# Mutating an antibody Fv against a Roseobacteraceae antitoxin-domain protein

The target was an antitoxin Xre/MbcA/ParS-like toxin-binding domain-containing protein from Roseobacteraceae.

Target sequence: MAFMDHPSEEERTATLELIELATPWAGGSEAEAIAWFTSQPLPSFGGQTAADLVRDGRAEAVRRYLSRIGVGGFS

Starting Fv: VH: QVQLVQSGAEVKKPGSSVKVSCKASGYTFELYSLSWVRQAPGQGLEYLGYILPILDIPNYNDKFKGRVTITADKSTSTAYMELSSLRSEDTAVYYCARLPSGESPKDEDVWGQGTMVTVSS VL: DVVMTQSPLSLPVTLGQPASISCRSSQSLDYSGIGTYLYWFQQRPGQSPRRLIYKVSNRDSGVPDRFSGSGSGTDFTLKISRVEAEDVGVYYCMQYRLFRLTFGQGTKLEIK

Co-folded model of the target and the binder:
């Protein structure tokens, strides 16, 4: 199944916004931010990826996660 | 080396459709967005839309929404742009391009060679 | 959508002299926490476009240091300190946000 099977416009916009926000933490690499978004399990969220969380309607949780790693470092 | 190779020139009648292919090589196709840009003779560059293949998410310039369809086949590393209901003002060179956003100087832009589409009766 | 307006549209320059190209956006390109995704492209005669400057002022690899970009908000400038013969072509500013792109109309640089 596709990562974002039949995404709503809201899910598409959130996905693009979150990738954009993650790009600085991925060393400025858009490709690495996309790989992170689709494939990196997040321990704070039970091993779900950012894409999983967006699909579950929890894009704001991912946004807050990204805001916090800028203060406390990436872990 | 990174390459984008496009399908050949097309001559089309008004009201028909055209589908241009763009085959990528030399990089991880699914991890980069691929954009479509056109240039009418003697005119500037005009953005049509993009696709992000790993997520299968296209997005379109509102001017062309409803007439443009952008797809990608990850198994062949090939993107497609289809423009329907062609008019003479759609006559242009059509480019596919990998245009990485962000801060990385290592991610160079890559442009296809262009595909001339001529719409005439 | 963001509208990008370039001036001048035609720029004849004497070889060895400076050139300056202005680009204005219809809305601020300064996005909090992300930066300013304003780019400059060069299209030499008969060629595909090529990026020169990313994020306002950063030169791409292989771009001579006579090219510089500056600006913020809605007003941006590309400068060439000393125009060379190989600089002939059309220059575009482009904004990028959420994978959407908008080009300026282009500025045709010619040697007098």
């Amino acid at each position: 199944m596709a990562f974002m099977d039949h995404p709503s416009e809201e899910e598409r916009t959130a996905t693009l916004e979150l990738i954009e926000l993650a790009t600085p933490w991925a060393g400025g690499s858009e490709a690495e931010a996309i790989a992170w978004f689709t494939s990196q399990p997040l321990p704070s969220f039970g091993g779900q990826t950012a894409a999983d969380l967006v699909r579950d309607g929890r894009a704001e949780a991912v946004r807050r996660y990204l805001s916090r790693i800028g203060v406390g470092g990436f872990s | 080396q990174v390459q984008l190779v496009q399908s050949g020139a097309e001559v089309k009648k008004p009201g028909s459709s055209v589908k241009v292919s763009c085959k990528a090589s030399g990089y991880t196709f699914e991890l980069y967005s691929l954009s479509w840009v056109r240039q009418a003779p003697g005119q500037g560059l005009e953005y049509l839309g993009y696709i992000l293949p790993i997520l299968d998410i296209p997005n379109y310039n509102d001017k062309f929404k409803g007439r443009v369809t952008i797809t990608a086949d990850k198994s062949t590393s090939t993107a497609y742009m289809e423009l329907s209901s062609l008019r003479s003002e759609d006559t242009a060179v059509y480019y596919c391009a990998r245009l990485p956003s962000g801060e990385s100087p290592k991610d160079e832009d890559v442009w296809g060679q262009g595909t001339m589409v001529t719409v005439s009766s | 959508d963001v509208v990008m307006t370039q001036s001048p549209l035609s720029l004849p320059v004497t070889l060895g002299q400076p050139a300056s190209i202005s680009c204005r956006s219809s809305q601020s390109l300064d996005y909090s926490g992300i930066g300013t995704y304003l780019y400059w492209f060069q299209q030499r005669p008969g060629q595909s476009p090529r990026r020169l400057i990313y994020k306002v002022s950063n030169r791409d690899s292989g771009v001579p240091d006579r090219f510089s970009g500056s600006g913020s908000g809605t007003d941006f400038t590309l400068k060439i300190s000393r125009v060379e013969a190989e600089d002939v072509g059309v220059y575009y500013c482009m904004q990028y946000r959420l994978f959407r792109l908008t080009f300026g109309q282009g500025t045709k640089l010619e040697i007098k």

All structures and outcomes here were model predictions, untested by experiment. Binder residues carry H: (heavy) or L: (light) and are numbered sequentially along each chain; target residues have no prefix.

The starting design sat on a mostly helical surface. CDR-H1 covered Ala31 and Ala35, while CDR-H2 laid hydrophobic side chains against Leu16, Ile34, Phe37 and Thr38. CDR-H3 hydrogen-bonded to Glu30 and the Gly28 backbone. In CDR-L3, L:Arg97 formed a salt bridge with Glu20, and L:Phe99 rested on Leu16, Ile19 and Glu30.

## Mutant 1

H:Leu31Phe with H:Glu103Asp was classified as affinity-enhancing in the prediction. The new ring covered the same Ala31 and Ala35, and H:Asp103 kept the Gly28 bond, which uses only backbone atoms. H:Ser104 gained contact with Ser29. Neither mutation could be credited alone; the pair became the running best.

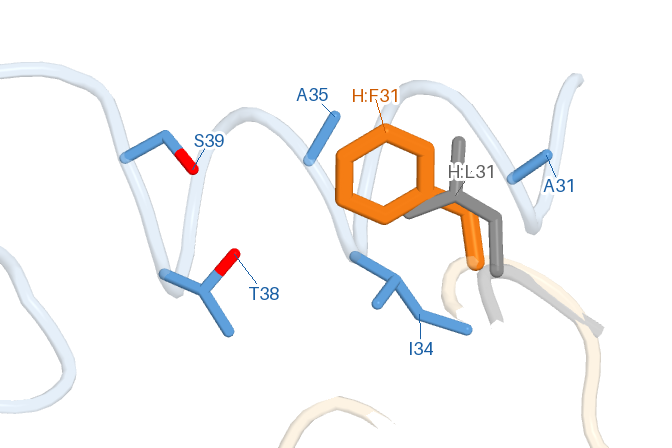
H:Leu31Phe near Ala31, Ile34 and Ala35, with the old side chain gray, the new one orange and target residues blue. Dashes in these pictures mark polar contacts in a single prediction; the text goes by what most predictions agree on, which may be fewer bonds.

## Mutant 2

What H:Phe31Tyr with H:Asp107Glu did to predicted binding, relative to the running best, was essentially nothing. Tyrosine added contact with Ile34, and the longer acid reached the backbone of Glu30 and Ala31 while still bonding to Ser29. The extra contacts brought no net benefit, and the mutant was set aside.

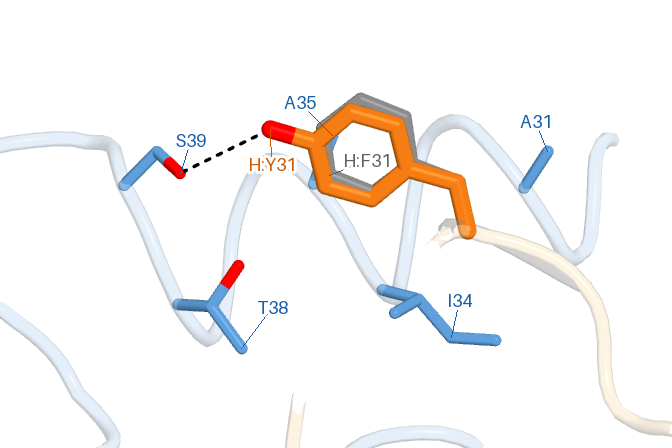
H:Phe31Tyr near Ala31, Ile34 and Ala35.

## Mutant 3

Introduced into this binder, H:Leu52Ile with H:Asp107Glu was an improvement for modelled binding. Isoleucine stayed against Ile34, and glutamate again reached the Glu30 and Ala31 backbone. H:Phe31 gained Ile34, and H:Ser33 hydrogen-bonded to Glu30. Since the glutamate also appeared in neutral mutant 2, its partner mutation probably mattered. Both were carried forward.

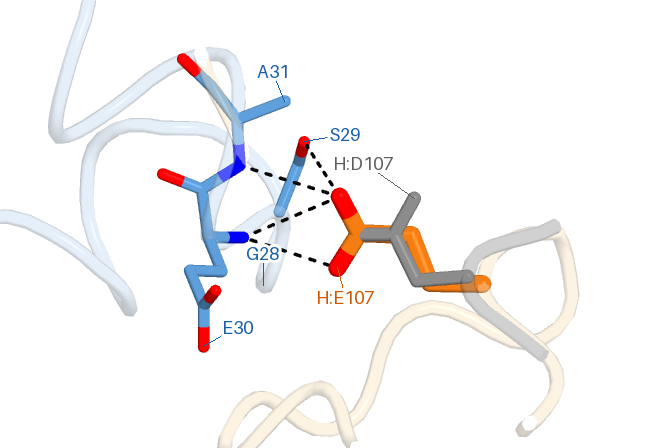
H:Asp107Glu beside Ser29, Glu30 and Ala31.

## Mutant 4

H:Glu107Asp with L:Gly33Asn, compared with the running best, was predicted to preserve affinity. The shorter acid held Ser29 and the Glu30 backbone but lost Ala31, and H:Ser101 lost a bond to Glu30. L:Asn33, like glycine, only grazed Pro24. Either acid seemed workable at H:107, and the running best stood.

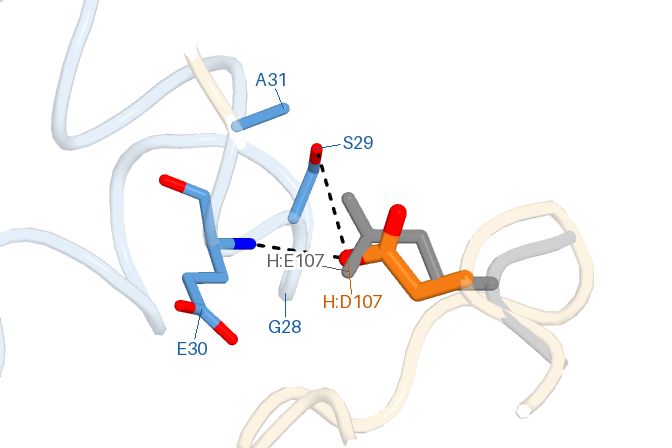
H:Glu107Asp beside Ser29, Glu30 and Ala31.

## Mutant 5

The H:Phe31Leu, L:Tyr37Arg mutant showed essentially unchanged binding in the model. Leucine kept Ala35 but gave up Ala31 and Ile34, while arginine added a salt bridge to Glu20, where tyrosine had only packed. The charge pairing may have offset the lost packing. Neither mutation was kept.

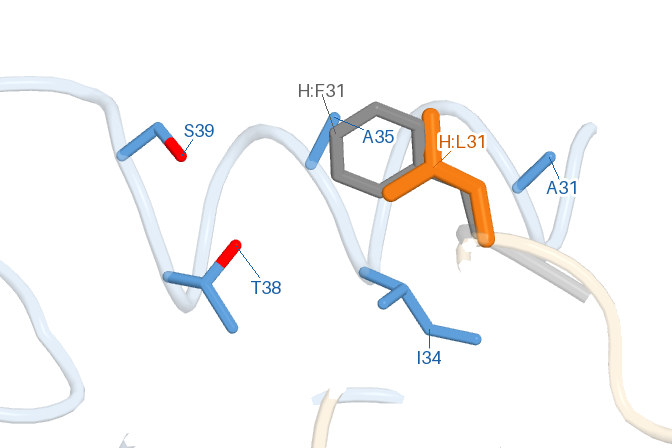
H:Phe31Leu near Ala31, Ile34 and Ala35.

## Mutant 6

Under H:Asp103Asn with L:Leu98Trp, predicted affinity moved sharply downward. L:Leu98 had lain against Leu16, Glu17 and Glu20, with a backbone hydrogen bond to Glu20. Tryptophan, perhaps too bulky for this helix face, made no lasting contact. H:Asn103 also lost the Gly28 bond, so either mutation could have contributed. Both were dropped.

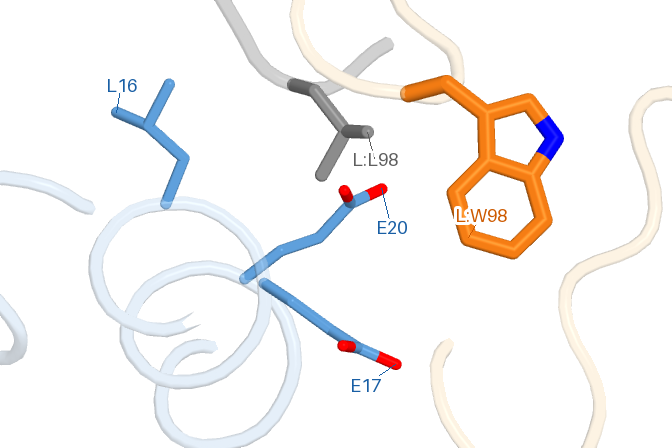
L:Leu98Trp with Leu16, Glu17 and Glu20.

## Mutant 7

H:Ile52Met with H:Ile54Tyr was computed to be strongly affinity-reducing. The isoleucines had rested on Ile34 and Thr38, respectively. The mutant could not be placed reliably on the target, leaving no new contacts to interpret; the larger side chains may have fitted poorly. It was discarded.

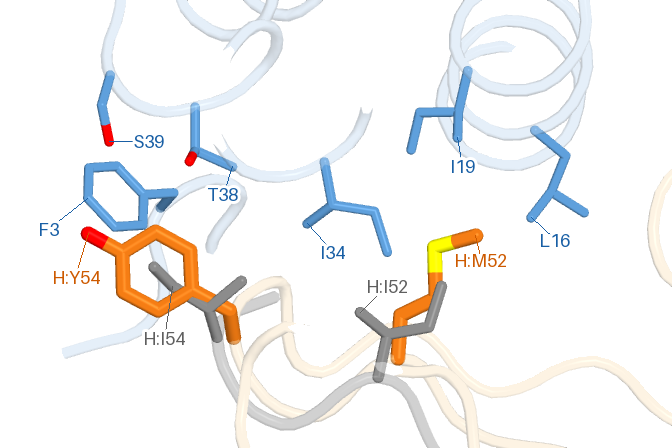
H:Ile52Met and H:Ile54Tyr with Phe3, Ile34 and Thr38.

## Mutant 8

What H:Ile57Gln with L:Phe99Tyr did to modelled binding was reduce it greatly. Glutamine bonded to the Met4 backbone but lost Arg12. Tyrosine kept the ring's contacts and bonded to Glu30, while H:Ser33 lost its backbone bond there. The new hydrogen bonds may not have repaid the cost of removing polar groups from water. Neither mutation was retained.

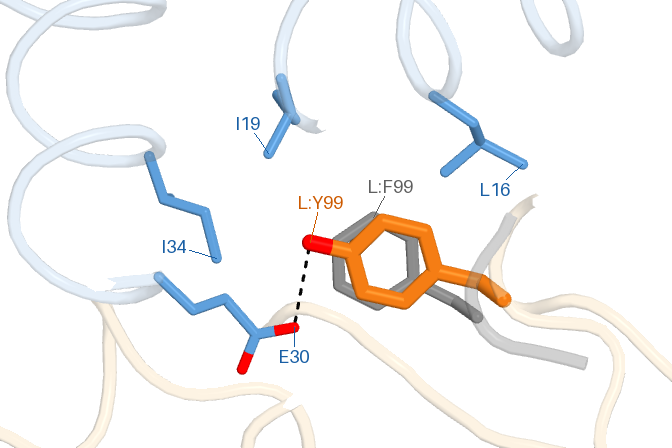
L:Phe99Tyr among Leu16, Ile19, Glu30 and Ile34.

## Mutant 9

Introduced together, H:Ser33Arg and H:Asp103Gln were a neutral change for predicted binding. Arginine replaced serine's hydrogen bonds to Glu30 with a salt bridge, and glutamine preserved the backbone bond to Gly28. However, L:Leu98 lost its Glu20 bond and L:Phe99 left Ile19, possibly cancelling any gain. The running best stayed.

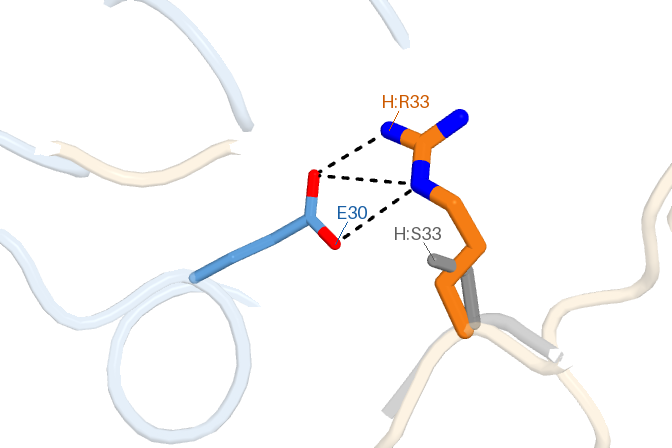
H:Ser33Arg beside Glu30.

## Mutant 10

H:Ile52Leu with L:Arg97His was predicted to reduce affinity far below the running best. Leucine still touched Ile34, but histidine, shorter and mostly uncharged, lost arginine's packing and salt bridge with Glu20. H:Phe31 also left Ala31 and Ile34. The missing bridge was a likely cause, although the H:52 reversion could have contributed. Both were dropped.

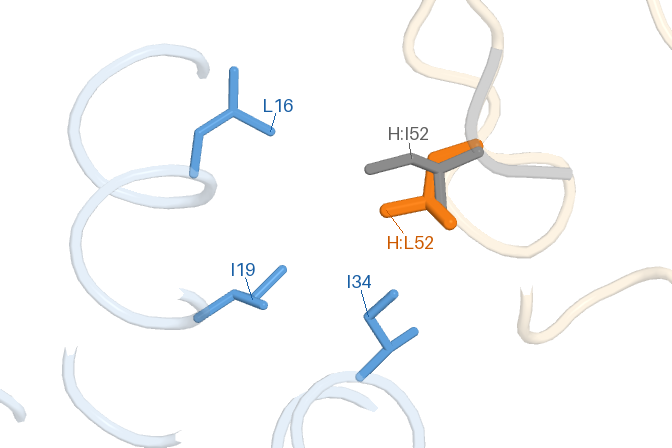
H:Ile52Leu near Leu16, Ile19 and Ile34.

## Mutant 11

The H:Gly102Ala, L:Phe99Tyr mutant showed reduced binding in the prediction. This time tyrosine left Ile19 and Glu30 for Thr13 and Glu17, hydrogen-bonding to the latter. Alanine lost glycine's faint contact with Thr23 and Gly28, and neighbouring H:Ser101 released Glu30. The hydroxyl at L:99 again looked unfavorable, though it was never tested alone. The mutant was set aside.

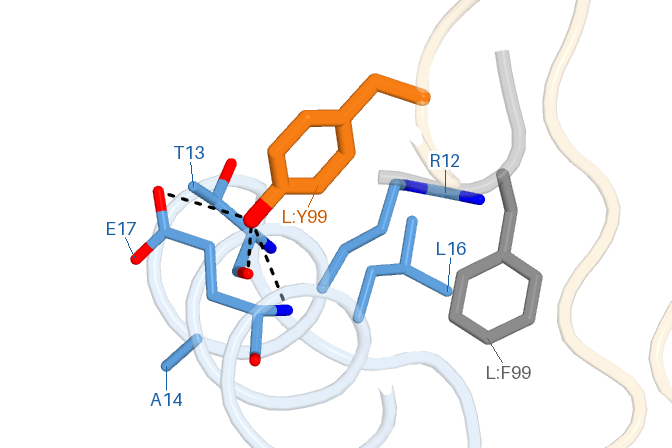
L:Phe99Tyr near Thr13, Leu16 and Glu17, with the old binder overlaid on the new pose.

## Mutant 12

Under H:Pro58Thr with L:Ile34Val, computed affinity moved upward. Threonine brushed Arg12, where proline had made no stable contact, and valine kept Leu21 and Pro24 but lost Glu20. H:Ile57 traded Pro7 for Thr15. These small shifts did not clearly explain the gain. Both mutations joined the running best.

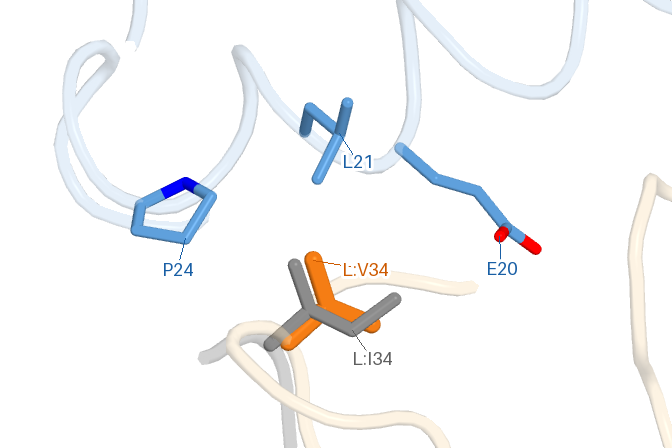
L:Ile34Val near Glu20, Leu21 and Pro24.

## Mutant 13

H:Ile54Pro with L:Leu98Phe was classified by the model as strongly affinity-reducing. Proline still met Thr38, but phenylalanine lost leucine's hold on Leu16, Glu17 and Glu20. On either side, L:Arg97 lost its salt bridge and L:Phe99 lost Ile19. Together with mutant 6, this suggested that an aromatic at L:98 unseats CDR-L3. Neither mutation was kept.

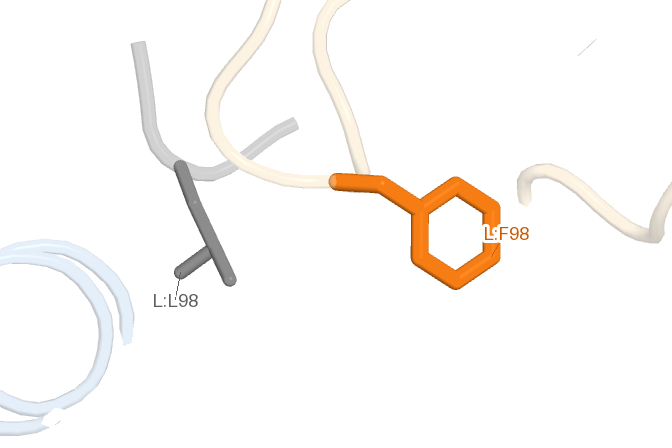
L:Leu98Phe, with the old binder overlaid on the new pose and no target residues drawn.

## Mutant 14

H:Phe31Leu with L:Tyr37Ser did essentially nothing to predicted binding. Leucine lost Ile34, and serine did not reach Glu20. At Glu30, bonds from H:Ser33 gave way to one from L:Tyr96. As in mutant 5, both replaced rings appeared dispensable. The running best was unchanged.

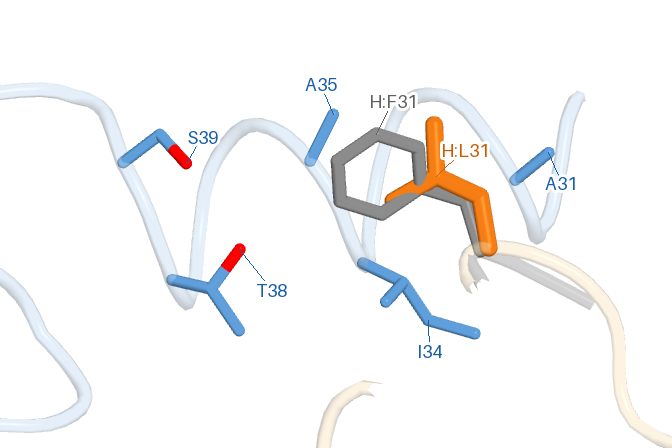
H:Phe31Leu beside Ala31, Ile34 and Ala35.

## Mutant 15

Introduced into the running best, H:Asn59Asp with H:Pro100Ser was a predicted improvement for binding. Asparagine had made no lasting contact, whereas the similarly sized but negative aspartate formed a salt bridge with Arg12. Serine, like proline, only skimmed Glu30. H:Ile57 gained Leu16, L:Phe99 gained Ile34, and L:Tyr96 replaced H:Ser33 in bonding to Glu30. The charge pair was the likeliest explanation, though not isolated. Both mutations were carried forward.

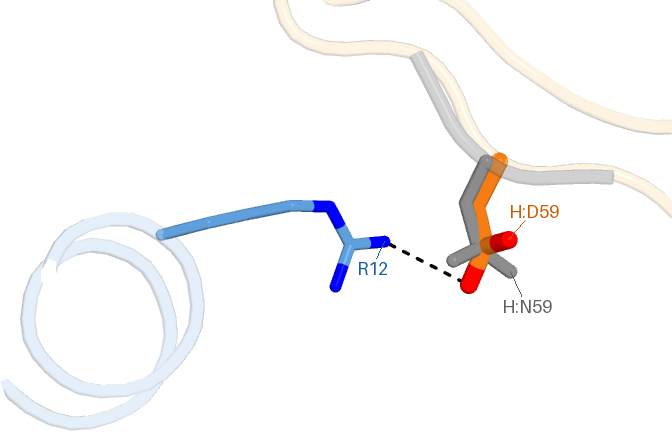
H:Asn59Asp beside Arg12.

## Mutant 16

H:Phe31Ile with L:Leu98Asn, compared with the running best, was predicted to reduce affinity. Isoleucine exchanged Ile34 for Ala31. Asparagine made a backbone bond to Glu20 but lost leucine's packing on Leu16, Glu17 and Glu20. Because H:31 had tolerated other changes, the loss at L:98 seemed the likelier cause. The mutant was discarded.

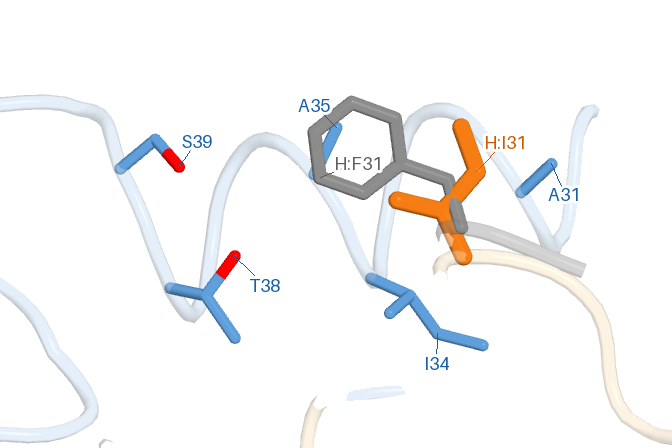
H:Phe31Ile near Ala31, Ile34 and Ala35.

## Mutant 17

The L:Tyr96Ala, L:Phe99Leu mutant showed greatly reduced binding in the model. Alanine could not supply tyrosine's hydrogen bond to Glu30, and leucine kept only Leu16, losing Ile19, Glu30 and Ile34. H:Glu107 also lost its bonds to the target backbone, suggesting that the disruption spread beyond CDR-L3. Neither mutation was retained.

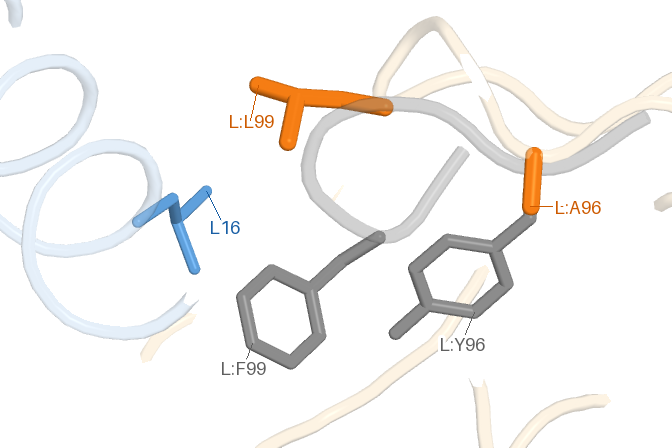
L:Tyr96Ala and L:Phe99Leu with Leu16, the old binder overlaid on the new pose.

## The final design

Mutant 15 was the overall best, predicted to bind far better than the start. It carried H:Leu31Phe, H:Leu52Ile, H:Pro58Thr, H:Asn59Asp, H:Pro100Ser, H:Glu103Asp, H:Asp107Glu and L:Ile34Val, and its interface was modelled with confidence.

Final Fv: VH: QVQLVQSGAEVKKPGSSVKVSCKASGYTFEFYSLSWVRQAPGQGLEYLGYIIPILDITDYNDKFKGRVTITADKSTSTAYMELSSLRSEDTAVYYCARLSSGDSPKEEDVWGQGTMVTVSS VL: DVVMTQSPLSLPVTLGQPASISCRSSQSLDYSGVGTYLYWFQQRPGQSPRRLIYKVSNRDSGVPDRFSGSGSGTDFTLKISRVEAEDVGVYYCMQYRLFRLTFGQGTKLEIK

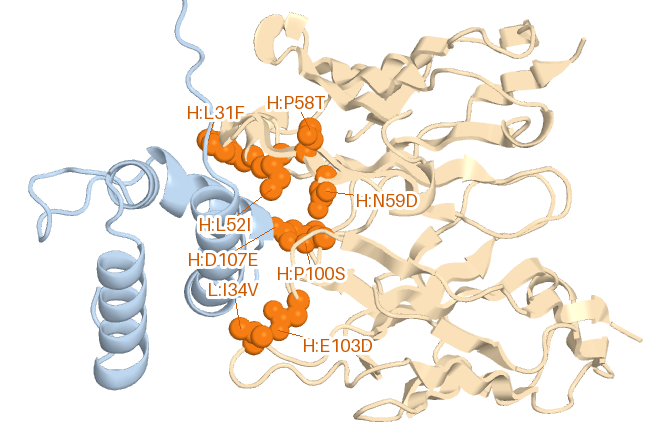
The final complex, with the target pale blue, the binder pale orange and side chains that differ from the start as orange spheres.

## What this target wants from a binder

Because mutations came in pairs, preferences at single positions remained inferences. The predictions favored an intact CDR-L3: a hydrogen-bonding tyrosine at L:96 for Glu30, arginine at L:97 for Glu20, leucine at L:98 against the helix, and phenylalanine at L:99 over Leu16 and Ile19.

In the heavy chain, they favored branched hydrophobic residues at H:52, H:54 and H:57, an acid at H:59 facing Arg12, and another at H:107 near Ser29 and the adjoining backbone. H:103 appeared to work through its backbone bond to Gly28, while H:31 and L:37 accepted several side chains.

They disfavored designs with aromatic or polar replacements at L:98, histidine at L:97, tyrosine at L:99, smaller residues at both L:96 and L:99, or larger ones at both H:52 and H:54.